Biochemist: The target is the ATP synthase F1 complex delta/epsilon subunit N-terminal domain-containing protein from Candidatus Beckwithbacteria.

Target sequence: MAEDKSKLHLIIVDPDKIIYEGDALRVFAPGKIAELALLPQHTPLYSELTAGTIKVEEVSGGNQEFKIDGGVAKIQNNELHILIGF

Starting nanobody sequence: QVQLAESGGGLVQPGGSLRLSCSASGGTDGITNMGWYRQAPGKQRELVASIFRSRRKYTNYADSVKGRFTISRDNVEKRVYLEMNNLKPEDTAVYYCNAKKRRDDYWGQGTQVTVSS

In silico complex, binder last:
């Protein structure tokens, strides 16, 4: 597995609190047009999300899923921030 | 800092049930997620189930355990449980409690679950 540049720092929040924080190998999110595949070293991106499922391939060896009603994703410098529940 | 202690593993026949327990101590403020992972010999560690500290409706299960396993958290959020029903030989593994705090993962020592006739 690739070293330091092979992971994203993922933070999923709603207006009140952090829902999830951790390192991920890859994240899929429900974009308006198509599912987004968000990987380490992704170019800066801001995208609106629709209802669907966020899928997280964790560095810790798991696969997490979060059903959402919509949201916003921002990725830059291996930091992936997803705001939901607004 | 965060210390996790698992219990409840053991040997059980196919179709049987077990209940795993995990207690967290030390620096537990700021834990966002707790869960159970498992690792069978020669296989990669996989998520079994996870639950978020403050929102019970955010639970995740591996597809292979949906409908058979249930994760829960007690009222004081220092303990999580995994109820395992209708156990199958493929559930045989070491089960690890995990807690996520900021960018860190904390792991328990593991508890063996063996499903064999």
């Amino acid at each position: 597995m690739a070293e330091d540049k092979s992971k994203l720092h993922l933070i999923i929040v709603d207006p009140d609190k952090i829902i999830y924080e951790g390192d991920a190998l890859r994240v899929f999110a429900p974009g308006k047009i198509a599912e987004l595949a968000l990987l380490p070293q992704h170019t800066p991106l801001y995208s609106e999300l629709t209802a669907g499922t966020i899928k997280v391939e964790e560095v810790s060896g798991g696969n997490q899923e979060f059903k959402i009603d919509g949201g916003v994703a921002k990725i830059q410098n291996n930091e992936l921030h997803i705001l939901i529940g607004f | 800092q965060v210390q996790l202690a698992e219990s409840g593993g053991g040997l059980v026949q196919p179709g049987g049930s077990l209940r795993l327990s995990c207690s967290a101590s030390g620096g537990t403020d700021g834990i966002t997620n707790m869960g159970w992972y498992r690792q069978a010999p020669g296989k990669q560690r996989e998520l079994v189930a996870s639950i978020f500290r403050s929102r019970r409706k955010y639970t995740n299960y591996a597809d292979s355990v949906k409908g058979r396993f249930t994760i829960s958290r007690d009222n004081v959020e220092k303990r999580v449980y995994l109820e395992m029903n209708n156990l199958k030989p493929e559930d045989t593994a070491v089960y690890y409690c995990n807690a996520k705090k900021r960018r860190d993962d904390y792991w328990g020592q593991g508890t063996q679950v063996t499903v064999s006739s």

Structural biologist: Every structure and outcome here reflects a computed picture of the interface, with nothing measured at the bench.

Biochemist: Numbering each chain sequentially, evaluate the nanobody substitution R102→Q: better binder, worse binder, or equivalent?

Structural biologist: Equivalent, by prediction. This CDR3 arginine only grazes the target's E21 and G22, and glutamine does the same. Despite the nearby glutamate, the positive charge seems to contribute little. The starting design remains the current lead.

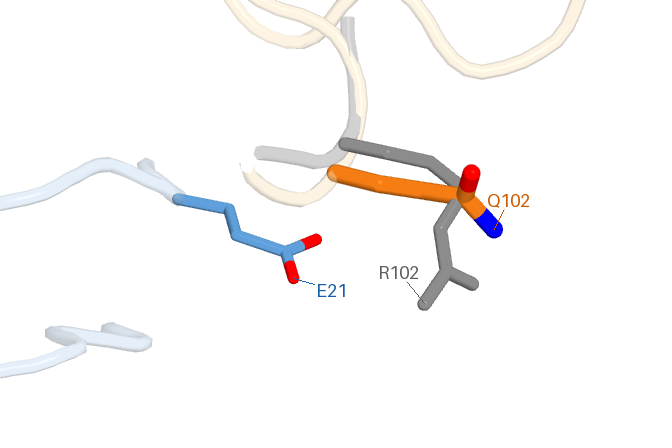
R102→Q beside target E21, with the old side chain in gray, the new one in orange and the target in blue. Here and below, any dashes link polar atoms that lie close in one sampled model; the text follows the consensus of the predictions, so the two can differ.

Biochemist: Does R103→N reduce the binder's affinity for the target?

Structural biologist: Yes, it reduces the predicted affinity. In CDR3, R103 rests against the target's H9 and forms a salt bridge with its E79. Asparagine is shorter and uncharged, so it may bridge that gap poorly, though the variant cannot be placed reliably enough to tell. Arginine stays.

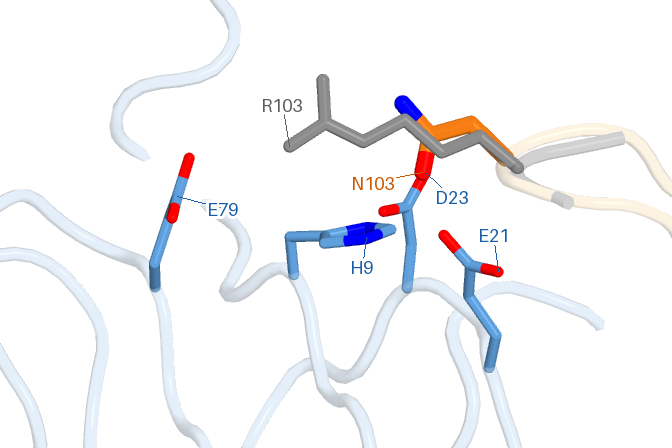
R103→N with target H9, E21, D23 and E79.

Biochemist: Is Y58→K a neutral change as far as binding goes?

Structural biologist: No, it's predicted to be detrimental. The CDR2 tyrosine lies against the target's I19, and with lysine the binding arrangement becomes uncertain. A flexible, charged chain is probably a poor replacement for a broad ring covering a hydrophobic residue. The current lead keeps Y58.

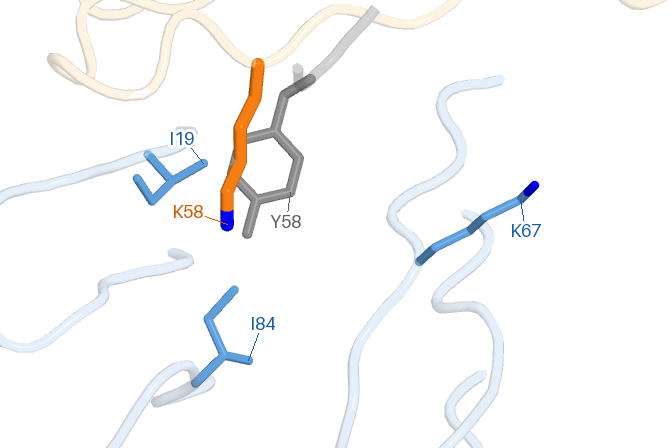
Y58→K with target I19, K67 and I84.

Biochemist: Say whether S50→D hurts or helps binding.

Structural biologist: It hurts modelled binding and is dropped. S50 in CDR2 hydrogen-bonds to the target's Q64, whereas the aspartate variant has no dependable placement. Aspartate can accept hydrogen bonds, but it normally cannot donate one as serine does, and its charge may be costly to bury here.

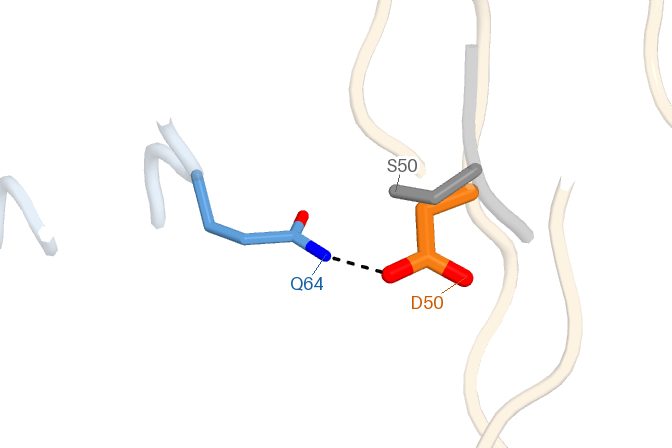
S50→D beside target Q64.

Biochemist: Claim: the F52→K variant is a better binder than the current lead. Agree or disagree?

Structural biologist: Disagree; it's expected to bind worse. F52 in CDR2 sits against a hydrophobic patch formed by the target's I19, Y20 and F66. Lysine leaves the complex ill-defined, plausibly because that patch offers nothing to offset a full positive charge. The current lead is unchanged.

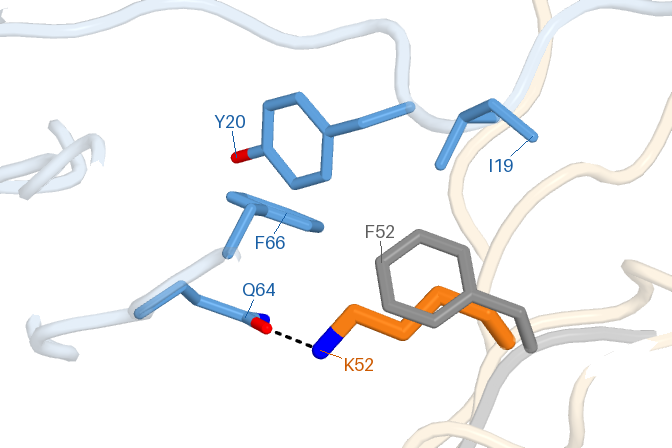
F52→K with target I19, Y20, Q64 and F66.

Biochemist: Then evaluate F52→L: better, worse, or equivalent?

Structural biologist: About equivalent in predicted binding. Leucine keeps contact with the target's I19 and F66 but gives up Y20, while the binder's Y37 settles against target S60. An aliphatic side chain apparently serves about as well as the phenyl ring. Without a clear gain, it isn't adopted.

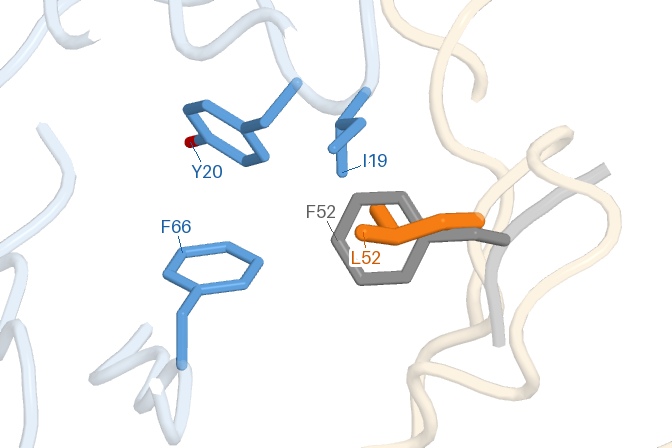
F52→L with target I19, Y20 and F66.

Biochemist: Does R103→H reduce affinity?

Structural biologist: No, it leaves computed affinity roughly as is. Histidine loses the salt bridge to target E79 but stays against target H9 and hydrogen-bonds to it. The binder's T32 also gains a hydrogen bond to the backbone of target E21. These gains may balance the loss, and the starting design still leads.

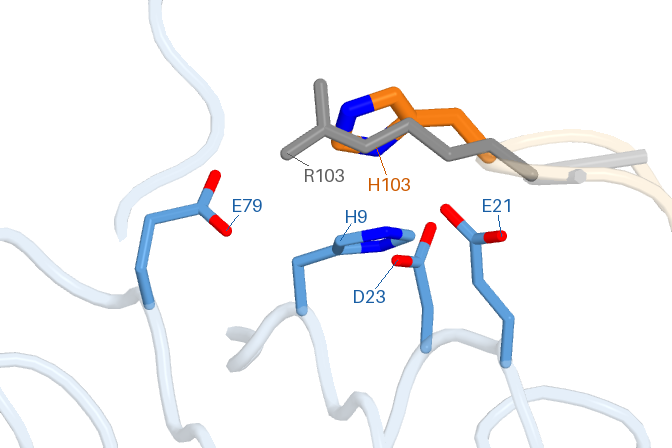
R103→H with target H9, E21, D23 and E79.

Biochemist: Is F52→H neutral for binding?

Structural biologist: No, it's predicted to be highly beneficial. Histidine gives up phenylalanine's contacts with target Y20 and F66, keeps I19, and adds a hydrogen bond to the backbone of target I18. The binder's R55 also comes to rest on target K17. I infer that a compact ring able to bond to this strand's backbone is worth more than wider hydrophobic coverage. H52 enters the current lead.

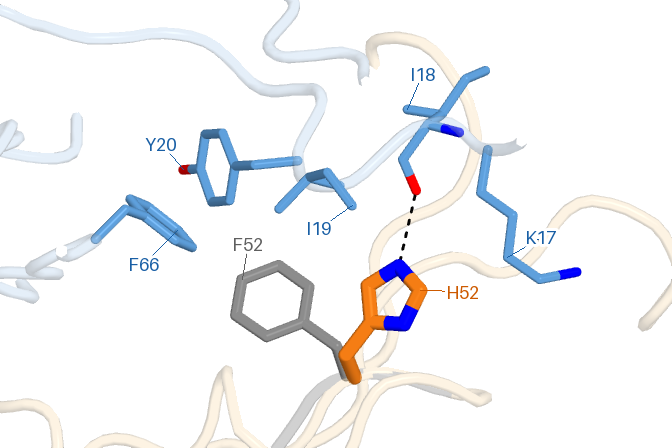
F52→H with target K17, I18, I19, Y20 and F66.

Biochemist: On that background, does N33→Q hurt or help?

Structural biologist: It helps predicted binding and is carried forward. The CDR1 asparagine only brushes the target's I19 and Y20, while glutamine hydrogen-bonds to its Q64. The extra methylene probably brings the amide within reach of a partner. The binder's Y37 also gains close contact with target S60.

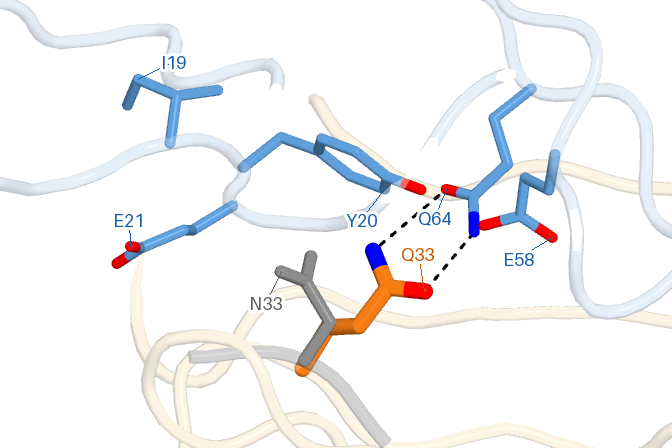
N33→Q with target I19, Y20, E21, E58 and Q64.

Biochemist: Claim: T32→M makes a better binder than the current lead. Agree or disagree?

Structural biologist: Disagree; it's modelled to bind far worse. T32 in CDR1 leans on target I18, while methionine lies against Y20 and E21 instead. Binder S54 loses its contact with target K17, although binder Y58 gains a hydrogen bond to the backbone of target K67. The longer side chain may shift the loops out of their fit, so threonine stays.

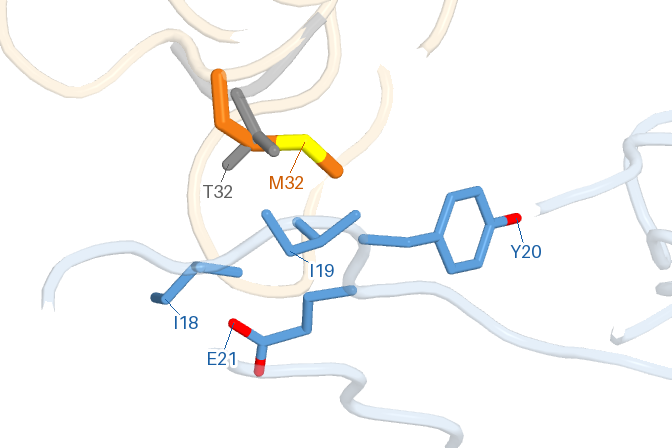
T32→M with target I18, I19, Y20 and E21.

Biochemist: Evaluate K100→H: better binder, worse binder, or equivalent?

Structural biologist: A far worse binder, by prediction. K100 in CDR3 runs along the target's Y20, forms a salt bridge with its E58 and hydrogen-bonds to its S60. No trustworthy arrangement emerges with histidine, which is shorter and mostly uncharged and presumably cannot combine those roles. Lysine is retained.

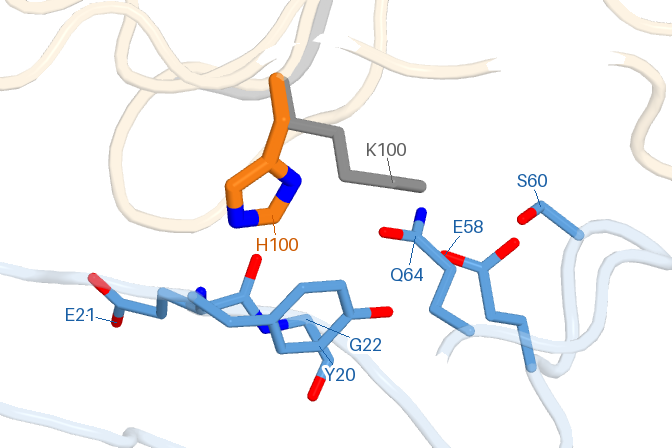
K100→H, superimposed on the earlier design's pose, with target Y20, E21, G22, E58, S60 and Q64.

Biochemist: Does R102→P reduce affinity for the target?

Structural biologist: Yes, expected affinity falls, so it is set aside. Arginine's faint contacts with target E21 and G22 become equally faint ones with I18 and E21, but binder K100 loses its hydrogen bond to target S60. Since glutamine is tolerated here, I suspect proline's restriction of the CDR3 backbone matters more than the lost charge.

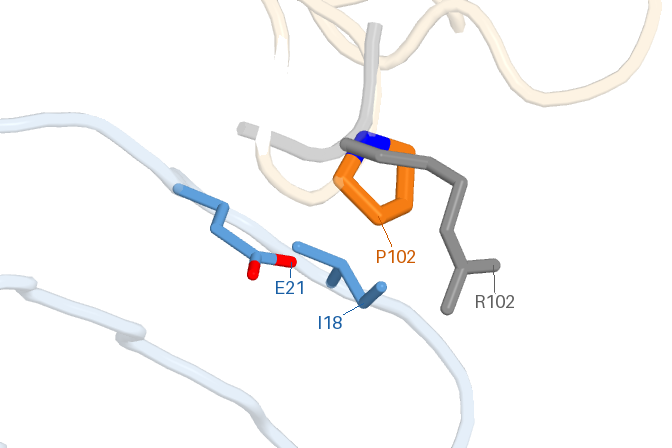
R102→P with target I18 and E21.

Biochemist: Is R103→K a neutral change?

Structural biologist: No, it's strongly detrimental in the prediction. In the current lead, R103 both rests on and hydrogen-bonds to target H9, and pairs with target E79. Lysine retains the H9 contact but neither polar interaction. Charge alone seems insufficient; given the histidine and asparagine results, a flat hydrogen-bonding group with enough reach may be what counts. New contacts from binder Q33 to target Y20, and between the backbones of binder L47 and target G61, don't rescue it. R103 stays.

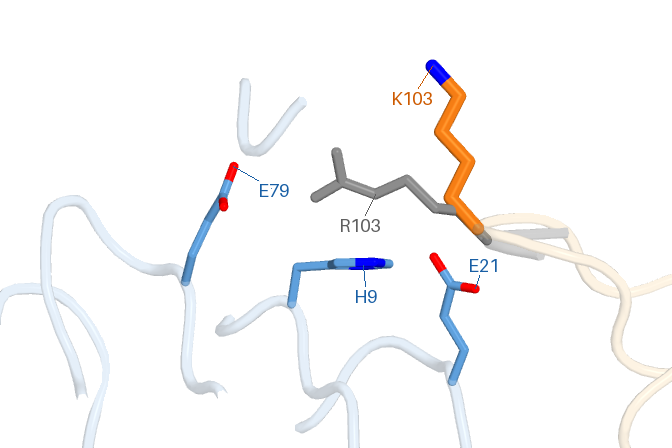
R103→K with target H9, E21 and E79.

Biochemist: Say whether R55→K hurts or helps.

Structural biologist: It hurts computed binding badly and is discarded. R55 in CDR2 forms salt bridges with the target's D14 and D16 and lies across its K17 and I19. Lysine finds no lasting partner, perhaps because it lacks arginine's broad guanidinium group. Binder S54 also leaves target K17, and binder R103 loses its salt bridge to target E79.

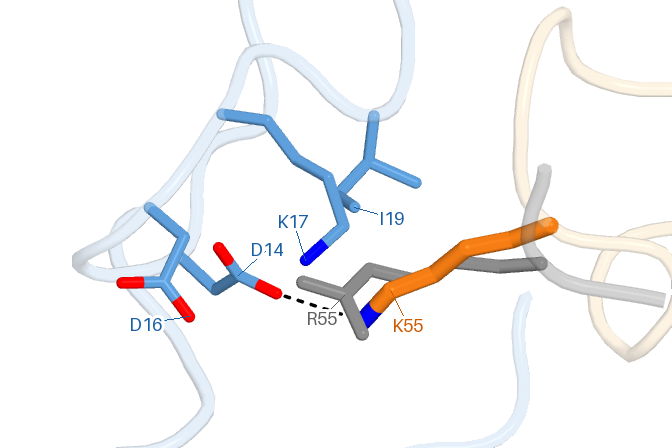
R55→K with target D14, D16, K17 and I19.

Biochemist: Claim: the Y58→H variant binds better than the current lead. Agree or disagree?

Structural biologist: Disagree; its predicted binding is far worse. Y58 now covers target I19 and F66, whereas histidine makes no persistent contact. The binder also loses Y37's packing against target S60, L47's against G62, and R55's salt bridge to D14. Taken with the lysine result, this suggests a need for a large, fairly hydrophobic ring. Tyrosine stays.

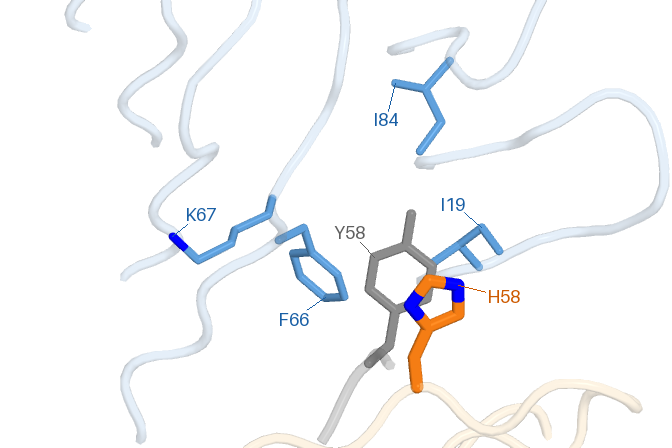
Y58→H with target I19, F66, K67 and I84.

Biochemist: Evaluate R55→D: better, worse, or equivalent?

Structural biologist: A better binder, as modelled, and it becomes the current lead. Aspartate gives up the salt bridges to target D14 and D16 and the contact with I19, but stays against target K17 and forms a salt bridge with it. Binder H52 and Y58 also close in on K17, while S54 leaves it and Y58 leaves target F66. This stretch of target offers both charges, so securing a partner probably matters more than the sign: arginine and aspartate each manage it, and lysine doesn't.

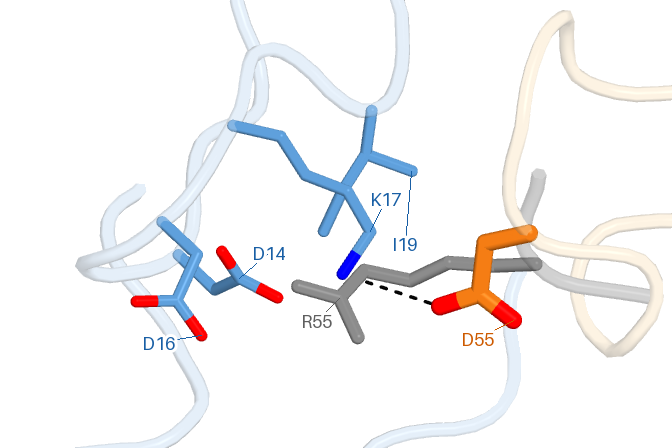
R55→D with target D14, D16, K17 and I19.

Biochemist: Does K100→S reduce the binder's affinity?

Structural biologist: Yes, predicted affinity drops sharply. Lysine still engages target Y20, E58 and S60, and with serine the nanobody's position becomes uncertain. Serine has no charge and probably too little reach. As with histidine, the result points to a need for a long, positive side chain, and K100 is kept.

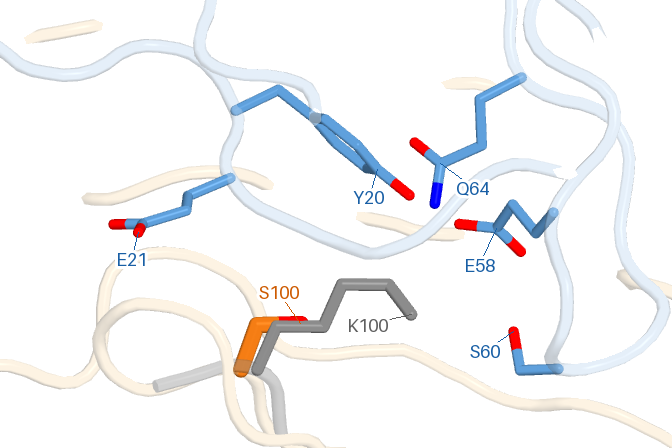
K100→S, superimposed on the earlier design's pose, with target Y20, E21, E58, S60 and Q64.

Biochemist: Which design comes out best overall?

Structural biologist: The one carrying N33→Q/F52→H/R55→D. It is predicted to bind far better than the start, and its interface is modelled with confidence.

Final sequence: QVQLAESGGGLVQPGGSLRLSCSASGGTDGITQMGWYRQAPGKQRELVASIHRSDRKYTNYADSVKGRFTISRDNVEKRVYLEMNNLKPEDTAVYYCNAKKRRDDYWGQGTQVTVSS

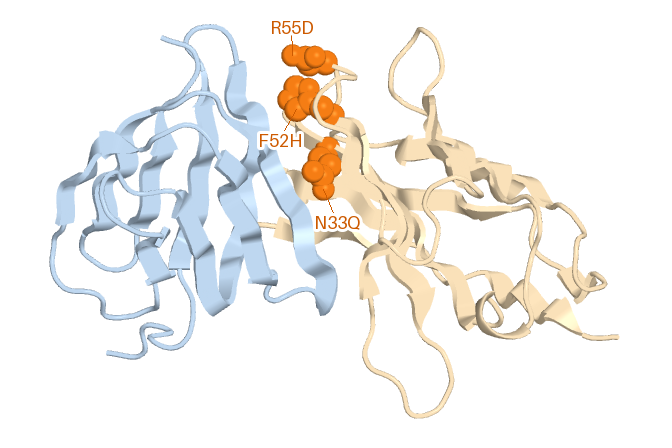
The whole final complex, with the target in pale blue, the binder in pale orange and the N33→Q/F52→H/R55→D side chains as orange spheres.

Biochemist: So what does this target want from a binder?

Structural biologist: Along the target strand from K17 to I19, the predictions favor a binder with histidine at 52 to bond to the backbone, aspartate at 55 to pair with K17, tyrosine at 58 to cover K17 and I19, and a compact threonine at 32 against I18. Target Q64 suits neutral hydrogen-bonding partners, here Q33 and S50.

In CDR3, they favor lysine at 100 for target Y20, E58 and S60, and arginine at 103 for target H9, D23 and E79, with histidine tolerated there in the starting design. The binder's framework residues Y37, R45, L47, N60 and W107 engage the target between E58 and E65, but their preferences are untested.

The predictions disfavor lysine at binder positions 52, 55, 58 and 103, aspartate at 50, methionine at 32, histidine at 58, proline at 102, asparagine at 103, and shorter, uncharged residues at 100. They reward side chains with the reach and shape to meet a particular partner, which simply preserving charge does not guarantee.